The target is a ferredoxin from Eubacteriales, a member of a family of iron-sulfur electron carriers. The site on it consists mostly of loops, bordered by helix and strand residues, and the binder is an antibody Fv.

Target sequence: MKRLKFAKSKCIGCQLCAQACSAMHEGEYAPSKARIGIETYYDKGGELKYKDSFCILCGICKKQCPVDAISLEEHIIVDHDKCIGCGVCQRACPKKVIRIRDEKSYICDTCDGDPACVKICPQNALTFE

Starting design: VH: EVQLLESGGGLVQPGGSLRLSCAASGFDFDDYLMAWVRQAPGKGLEWVSRINGFTGAIHYADSVKGRFTISRDNSKNTLYLQMNSLRAEDTAVYYCAGSSYYYDPETGQPPLLGSNHWGQGTLVTVSS VL: DIQMTQSPSSLSASVGDRVTITCRASQSIHDILAWYQQKPGKAPKLLIYKASNLHTGVPSRFSGSGSGTEFSLTISGLQPDDFATYYCQQMKSKPWTFGQGTKVEIK

Predicted complex (target, then binder):
Amino acid sequence: MKRLKFAKSKCIGCQLCAQACSAMHEGEYAPSKARIGIETYYDKGGELKYKDSFCILCGICKKQCPVDAISLEEHIIVDHDKCIGCGVCQRACPKKVIRIRDEKSYICDTCDGDPACVKICPQNALTFE
Amino acid sequence: EVQLLESGGGLVQPGGSLRLSCAASGFDFDDYLMAWVRQAPGKGLEWVSRINGFTGAIHYADSVKGRFTISRDNSKNTLYLQMNSLRAEDTAVYYCAGSSYYYDPETGQPPLLGSNHWGQGTLVTVSS
Amino acid sequence: DIQMTQSPSSLSASVGDRVTITCRASQSIHDILAWYQQKPGKAPKLLIYKASNLHTGVPSRFSGSGSGTEFSLTISGLQPDDFATYYCQQMKSKPWTFGQGTKVEIK
């Protein structure tokens, strides 16, 4: 099962991956609507650090969903007709990557096996393998 | 043991304001959907407002939108309903209700898709 | 908005009778429906969650069934303690509407 991989050493913090993700899924460049994320910050020693939010296909969100709206096949699938936006999946996610908007859960779907975030990264910091 | 205690009801004139409180004990607000549900005299139950304890999402019935504000204070474990521009049709008993929809391993409580905790209700009367 | 229609609005029955209350949703709510009992002057009490699951401490004479748009609450062997008004509520989407209620009276 292929998933996104992130190489911190190659990342320059440009946020193009989050913008491509939101454009692909929402039709707008809004990082808050992306289903992935990278936070950058400087530690006490002045070194650049990263906090990545990419789905690892662990399936915990599926197990915890009280309405059985989530399945795991090649990627996570959310049935928005069943989903009630309760936030249980978001709370349970170890990568903190799940978004809740308008009473629905939004989870990375790998763009059906063709991730826009991988294609847009100018430093090849993201791979799909 | 979970307890919900409403207060702040009373008599108020049309156009007036009132703030209801619901003091909660025995649970963590972050784990619950909290709601206000009202019942006019001799009438059925009507959902008024809801706040998701984890996501913070807030919703209102159309009949109260723009006039009522739900809020919470986690340090006091208290839910509030600020009611402004009150009308005669807002006259009702107001209930505070809580619903858990995740499994709690400490209590053994299963995920519920319904309100399993209710306060005693507080009466709001809006009349001249 | 999802409308919840209960029927009947009231009924009279004898102790020991089997009574059935129905609740119809205007569109599918899957199984995301709760049933409540309310006695005069008291807060509602949860009976059934997720259409058919009996809440802890509720007598086994209560049962729920249905999915999609059609639901029922059945009381098998009606007891004096069952004099109350019963409400369904959908919990699928806003606004989280209740049915109009069904008042159960014992003859």

Numbering is sequential along each chain and follows no antibody scheme; binder residues are marked VH or VL. The site includes a largely nonpolar stretch from target I84 to V88, a patch at target P66 and V67, and charged residues such as target D81, R91 and E103. All structures and outcomes are computed rather than measured, with each effect drawn from a comparison of predicted interfaces. Every step modifies the working design, the best so far, which is initially the starting design.

The first step examines VL H30W, and the prediction is a large reduction in binding. In CDR-L1, the histidine hydrogen-bonds to the side chain and backbone of target D81 and rests against target K82. The variant cannot be placed reliably, so its contacts are unknown. Tryptophan may be too bulky to reproduce that polar geometry, and the histidine stays.

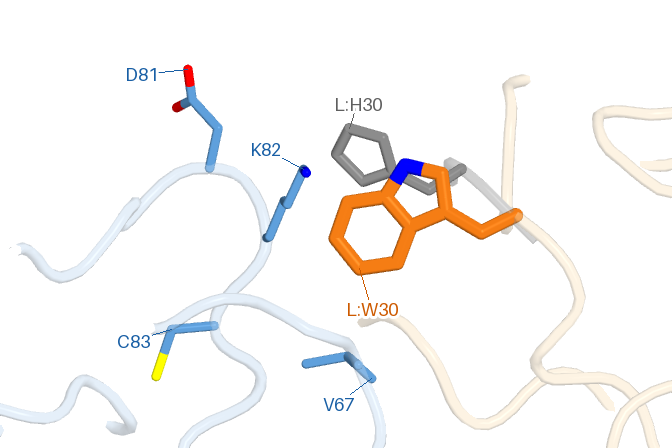
VL H30W near target V67, D81, K82 and C83, with the old side chain gray, the new one orange and target residues blue. The close-ups each come from a single predicted structure, whose polar contacts are dashed; the text follows the consensus of the predictions, so the two can differ.

In the modelled complex, the VH N52V variant binds far less favorably than the working design. This CDR-H2 asparagine forms a hydrogen bond with the backbone of target C86, which a valine side chain cannot do. Losing that bond is a plausible cause, although no dependable structure of the variant supports the inference. The replacement is discarded.

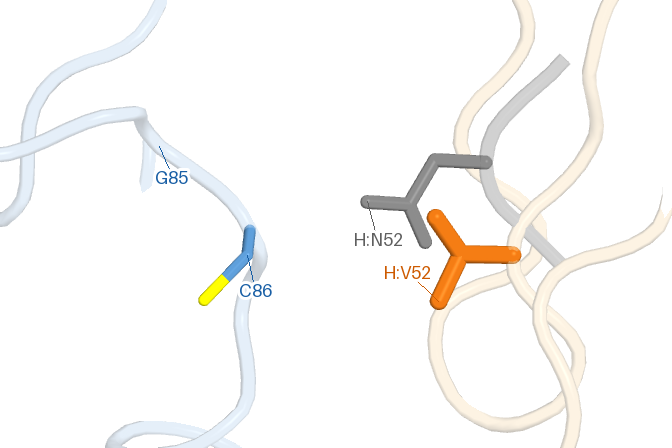
VH N52V beside target G85 and C86.

VH Y101R is flagged for a predicted loss of affinity. The CDR-H3 tyrosine lies against target C86 and V88, whereas the arginine variant has no well-defined binding position. A flexible, charged side chain probably suits this nonpolar surface less well than a ring does, and the working design is unchanged.

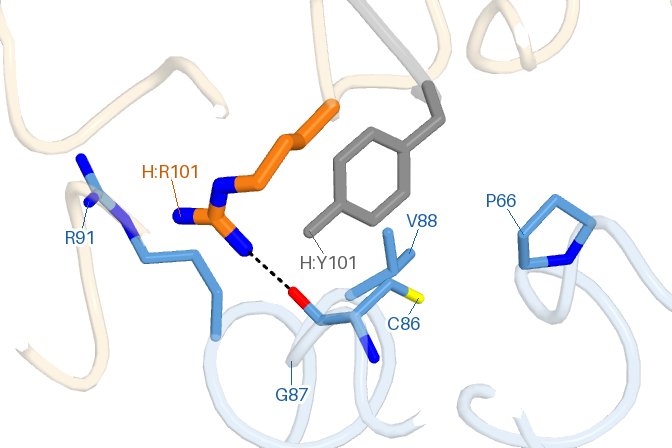
VH Y101R with target P66, C86, G87, V88 and R91.

The next step combines VH D30I, VH N52D and VL H30Y, and the prediction is reduced binding. VH D30 only grazes target R91, but the other replacements alter the hydrogen-bonding partners of target C86 and D81. Disturbing those polar contacts could explain the loss. With the variant's placement uncertain and the replacements made together, none can be blamed individually, and all are dropped.

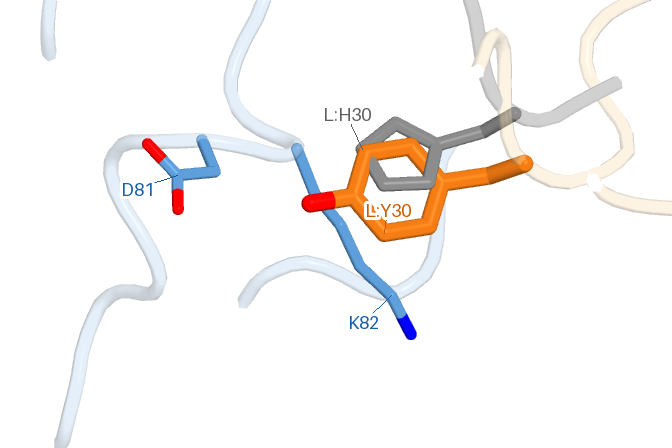
VL H30Y beside target D81 and K82.

In simulation, a variant carrying VH F54W, Y101V and Y102S binds about as favorably as the working design. The tryptophan preserves packing against target G87 and R91 and turns the contact with target Q90 into a hydrogen bond. The smaller CDR-H3 residues largely withdraw from target C86, V88 and R91, while VH Y103 comes to meet target Q64 and VH P111 reaches target V88. Gains and losses may cancel, and the set is not adopted.

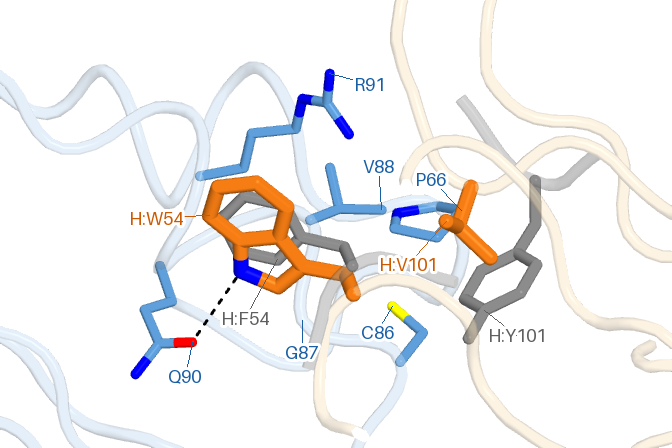
VH F54W and Y101V with target P66, C86, G87, V88, Q90 and R91.

The pair VL I32V and S93N registers as having little predicted effect on affinity. Shortening the isoleucine loosens its contact with target V67, and VL position 93 has no stable target partner before or after. New packing between VL K92 and target K82 may compensate. Neither replacement is carried forward.

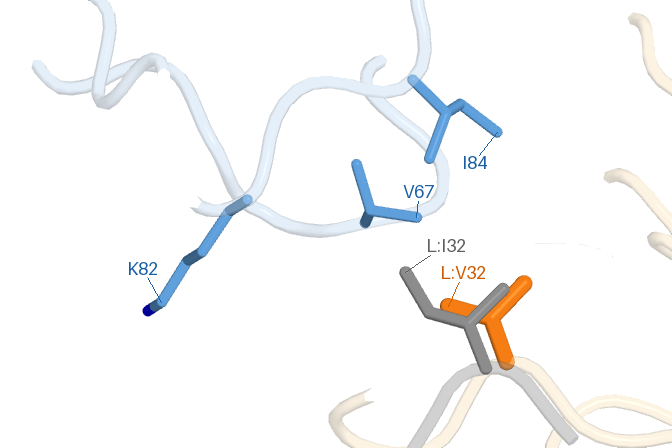
VL I32V near target V67, K82 and I84.

For VH F54Y, VH Y101F and VL M91E together, the prediction is essentially unchanged binding. VH Y54 still lies against target Q90 and R91, though no longer G87, and VH F101 retains the packing against target C86 and V88, suggesting that this contact needs no hydroxyl. The VL glutamate, like the methionine, only brushes target I84. The starting design remains the working design.

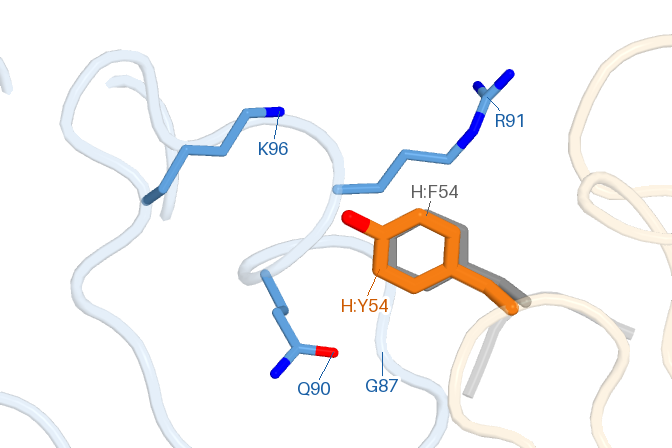
VH F54Y with target G87, Q90, R91 and K96.

Modelled with the target, the VH Y102F variant binds about as well as the working design. Either ring rests against target V88 and R91, so the hydroxyl appears to contribute little here. With no advantage to the replacement, the tyrosine is retained.

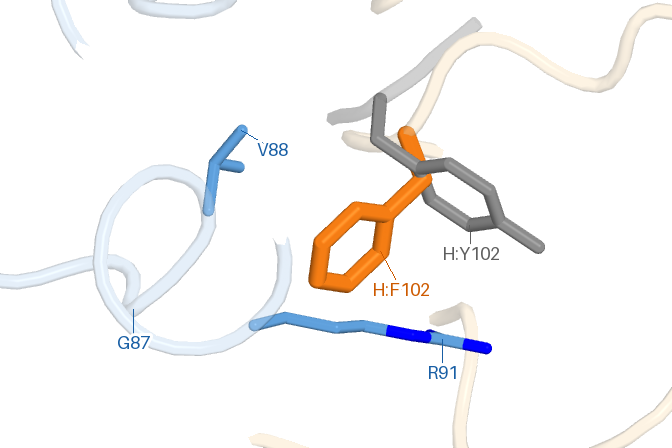
VH Y102F beside target G87, V88 and R91.

VH F54W with VH Y103T is flagged for a predicted gain in affinity. The tryptophan again hydrogen-bonds to target Q90 while covering target G87 and R91, and VH Y101 gains packing against target I84. Neither residue at VH position 103 holds a persistent target contact at this step, so any contribution from it may be indirect. Neither replacement is tested alone, and both enter the working design.

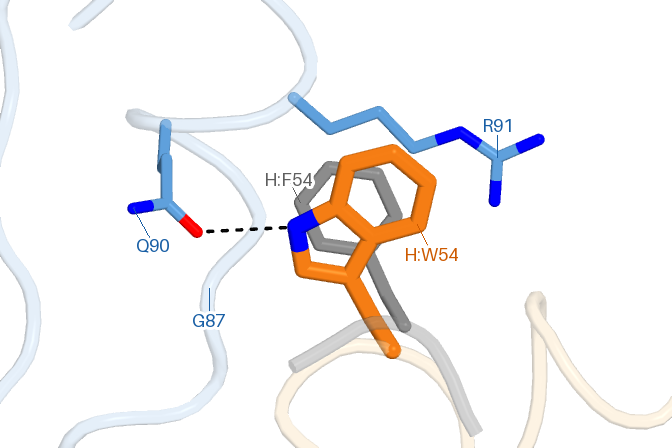
VH F54W with target G87, Q90 and R91.

The following step examines VH Y102M, VH L113W and VL K50Y, and the prediction is sharply reduced binding. Beforehand, VH Y102 contacts target V88 and R91, VH L113 sits against target P66, and VL K50 hydrogen-bonds to that proline's backbone. Larger rings might crowd the proline, but the variant yields no trustworthy complex and the cause stays unresolved. The set is discarded.

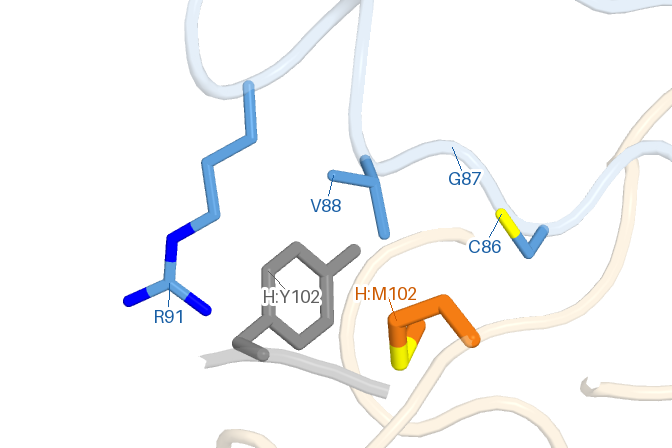
VH Y102M laid onto the earlier design's pose, with target C86, G87, V88 and R91.

In the computed complex, the VH G53P variant binds more favorably than the working design, and it is adopted. Neither glycine nor proline has a lasting target contact. The adjacent VH W54 gains packing against target V88 but gives up its hydrogen bond to target Q90, and VH H59 loses its packing against target E103. These shifts do not clearly explain the gain. Because proline restricts the backbone, it may hold CDR-H2 in a shape suited to the site.

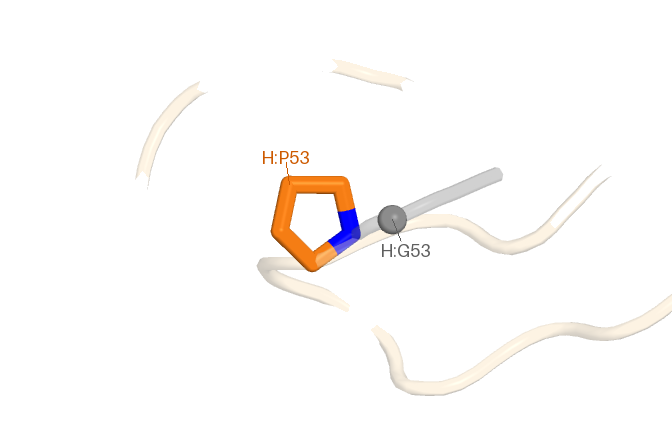
VH G53P, with no target residue close enough to be drawn.

VH Y32L registers as a large predicted loss of affinity. This CDR-H1 position does not consistently touch the target with either side chain. Nevertheless, VH Y101 loses its packing against target I84 and VH Y102 its packing against target R91, although VL K50 gains a salt bridge to target D68. One inference is that VH Y32 supports the arrangement of CDR-H3 from outside the interface. The tyrosine is kept.

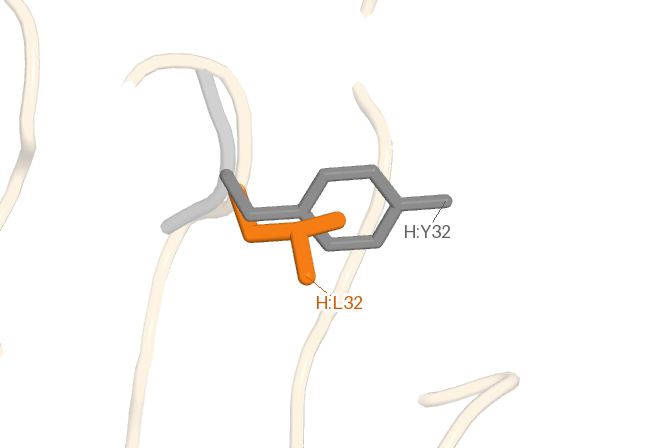
VH Y32L, with no target residue near enough to appear.

For the combination of VH L33H, W54Y and Y101F, the prediction is enhanced binding. Where the leucine has no regular target contact, VH H33 packs against target C86 and hydrogen-bonds to its backbone. VH Y54 covers target G87 as well as V88 and R91, and VH F101 preserves the contacts with target I84 and C86. Elsewhere, VH N52 and VL K94 gain hydrogen bonds to the backbone of target G85 and I84, respectively, and VH H59 settles against target E103 again. Fuller pairing with the loop's exposed backbone plausibly helps, but the histidine's share cannot be separated from that of the other replacements. All three join the working design.

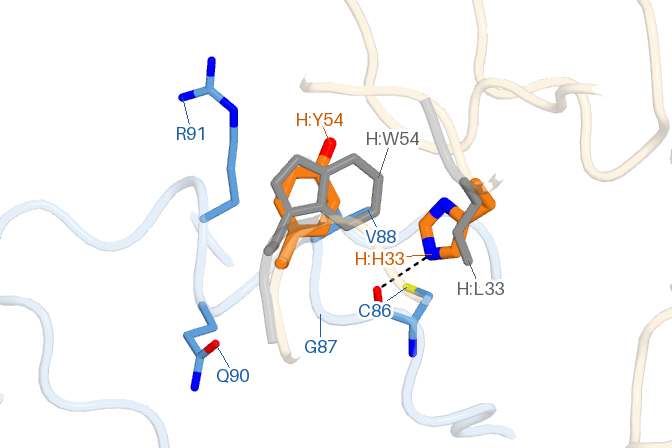
VH W54Y and L33H with target C86, G87, V88, Q90 and R91.

In simulation, the variant with VH Y54A and T55Y binds far less favorably than the working design. Alanine scarcely reaches target G87 and gives up the ring's packing against target V88 and R91. The new tyrosine meets target Q90, whereas the threonine lies against target I100. The contacts just gained by VH N52, VH H59 and VL K94 also disappear. A ring at the neighbouring position apparently cannot stand in for the one removed, though either replacement could be responsible, and both are rejected.

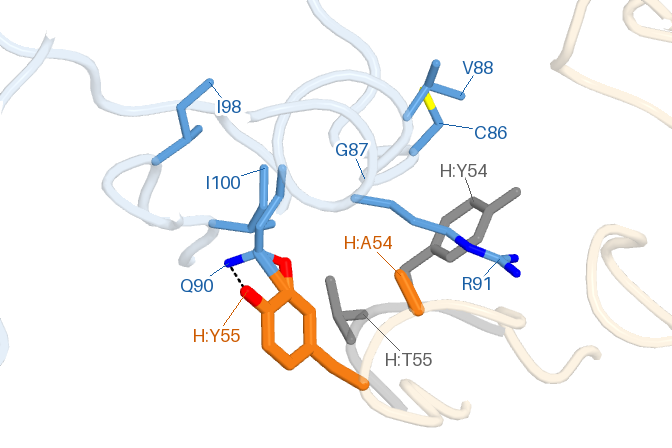
VH Y54A and T55Y among target residues including G87, V88, Q90, R91 and I100.

VL P95S is flagged for a predicted affinity gain and is carried forward. This CDR-L3 position has no sustained target contact in either form, but its neighbour VL K94 changes partners. The lysine forms a salt bridge with target D102 and relinquishes both its salt bridge with target E103 and its hydrogen bond to the backbone of target I84. Removing the proline may let the loop present the lysine more comfortably, although the exchange of contacts alone does not establish why it helps.

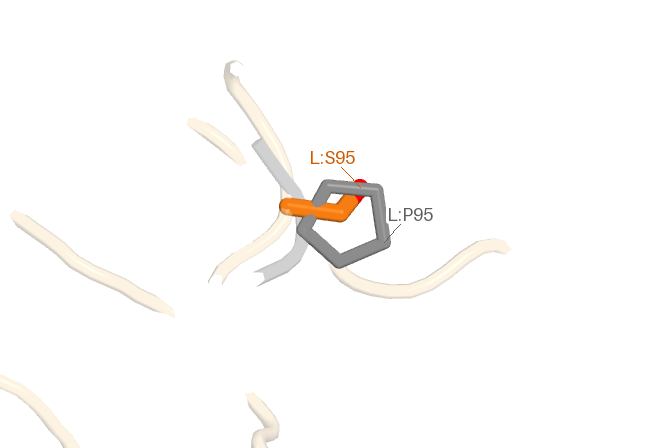
VL P95S, with no target residue within drawing range.

With VH Y102T, the prediction is little change in binding. The tyrosine here packs against target R91, and the threonine meets both target V88 and R91. An aromatic ring therefore seems unnecessary at this position in this background, but the replacement offers no clear benefit and is not kept.

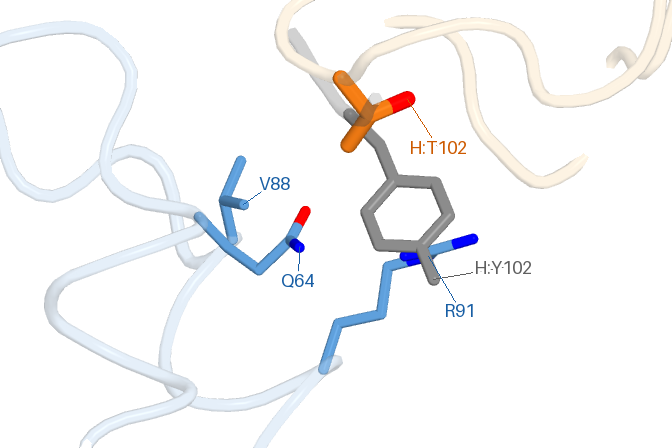
VH Y102T with target Q64, V88 and R91.

The best design overall is the one reached with VL P95S, which also carries VH L33H, G53P, F54Y, Y101F and Y103T relative to the start. It is predicted to bind far more favorably than the starting design, and its interface is modelled with confidence.

Final design: VH: EVQLLESGGGLVQPGGSLRLSCAASGFDFDDYHMAWVRQAPGKGLEWVSRINPYTGAIHYADSVKGRFTISRDNSKNTLYLQMNSLRAEDTAVYYCAGSSFYTDPETGQPPLLGSNHWGQGTLVTVSS VL: DIQMTQSPSSLSASVGDRVTITCRASQSIHDILAWYQQKPGKAPKLLIYKASNLHTGVPSRFSGSGSGTEFSLTISGLQPDDFATYYCQQMKSKSWTFGQGTKVEIK

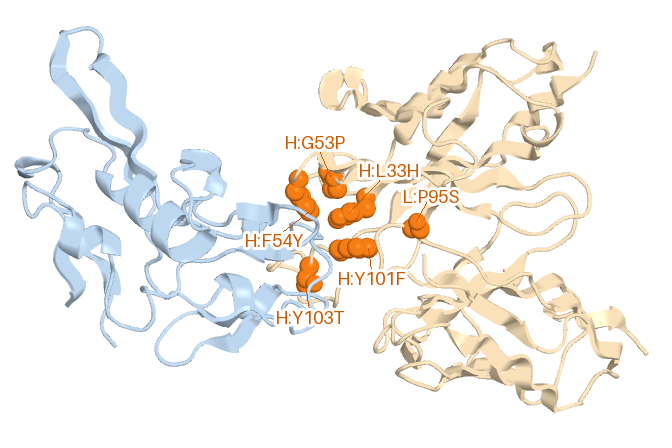
The whole final complex, with the target pale blue, the binder pale orange and side chains that differ from the start as orange spheres.

The predictions favor a binder that combines backbone hydrogen bonds with aromatic packing along target I84 to R91. Polar VH H33 and N52 engage the backbone around target G85 and C86, a ring at VH 54 covers target G87, V88 and R91, and an uncharged ring at VH 101 meets target I84 and C86. Around them, complementary charges pair VH D31 with target R91, VH R50 with target E103 and VL K94 with target D102. VL H30 hydrogen-bonds to target D81, while nonpolar VH P111, VH L113 and VL I32 cover the patch at target P66 and V67. Away from direct contact, the predictions prefer tyrosine at VH 32, proline at VH 53 and serine at VL 95.

VH 102 is comparatively permissive, accepting phenylalanine or threonine. The replacements to avoid, on this computed evidence, are tryptophan at VL 30, valine at VH 52, arginine at VH 101 and leucine at VH 32. With less certainty about the individual cause, the predictions also disfavor combinations that move the ring from VH 54 to VH 55 or bring bulky aromatics to the positions facing target P66.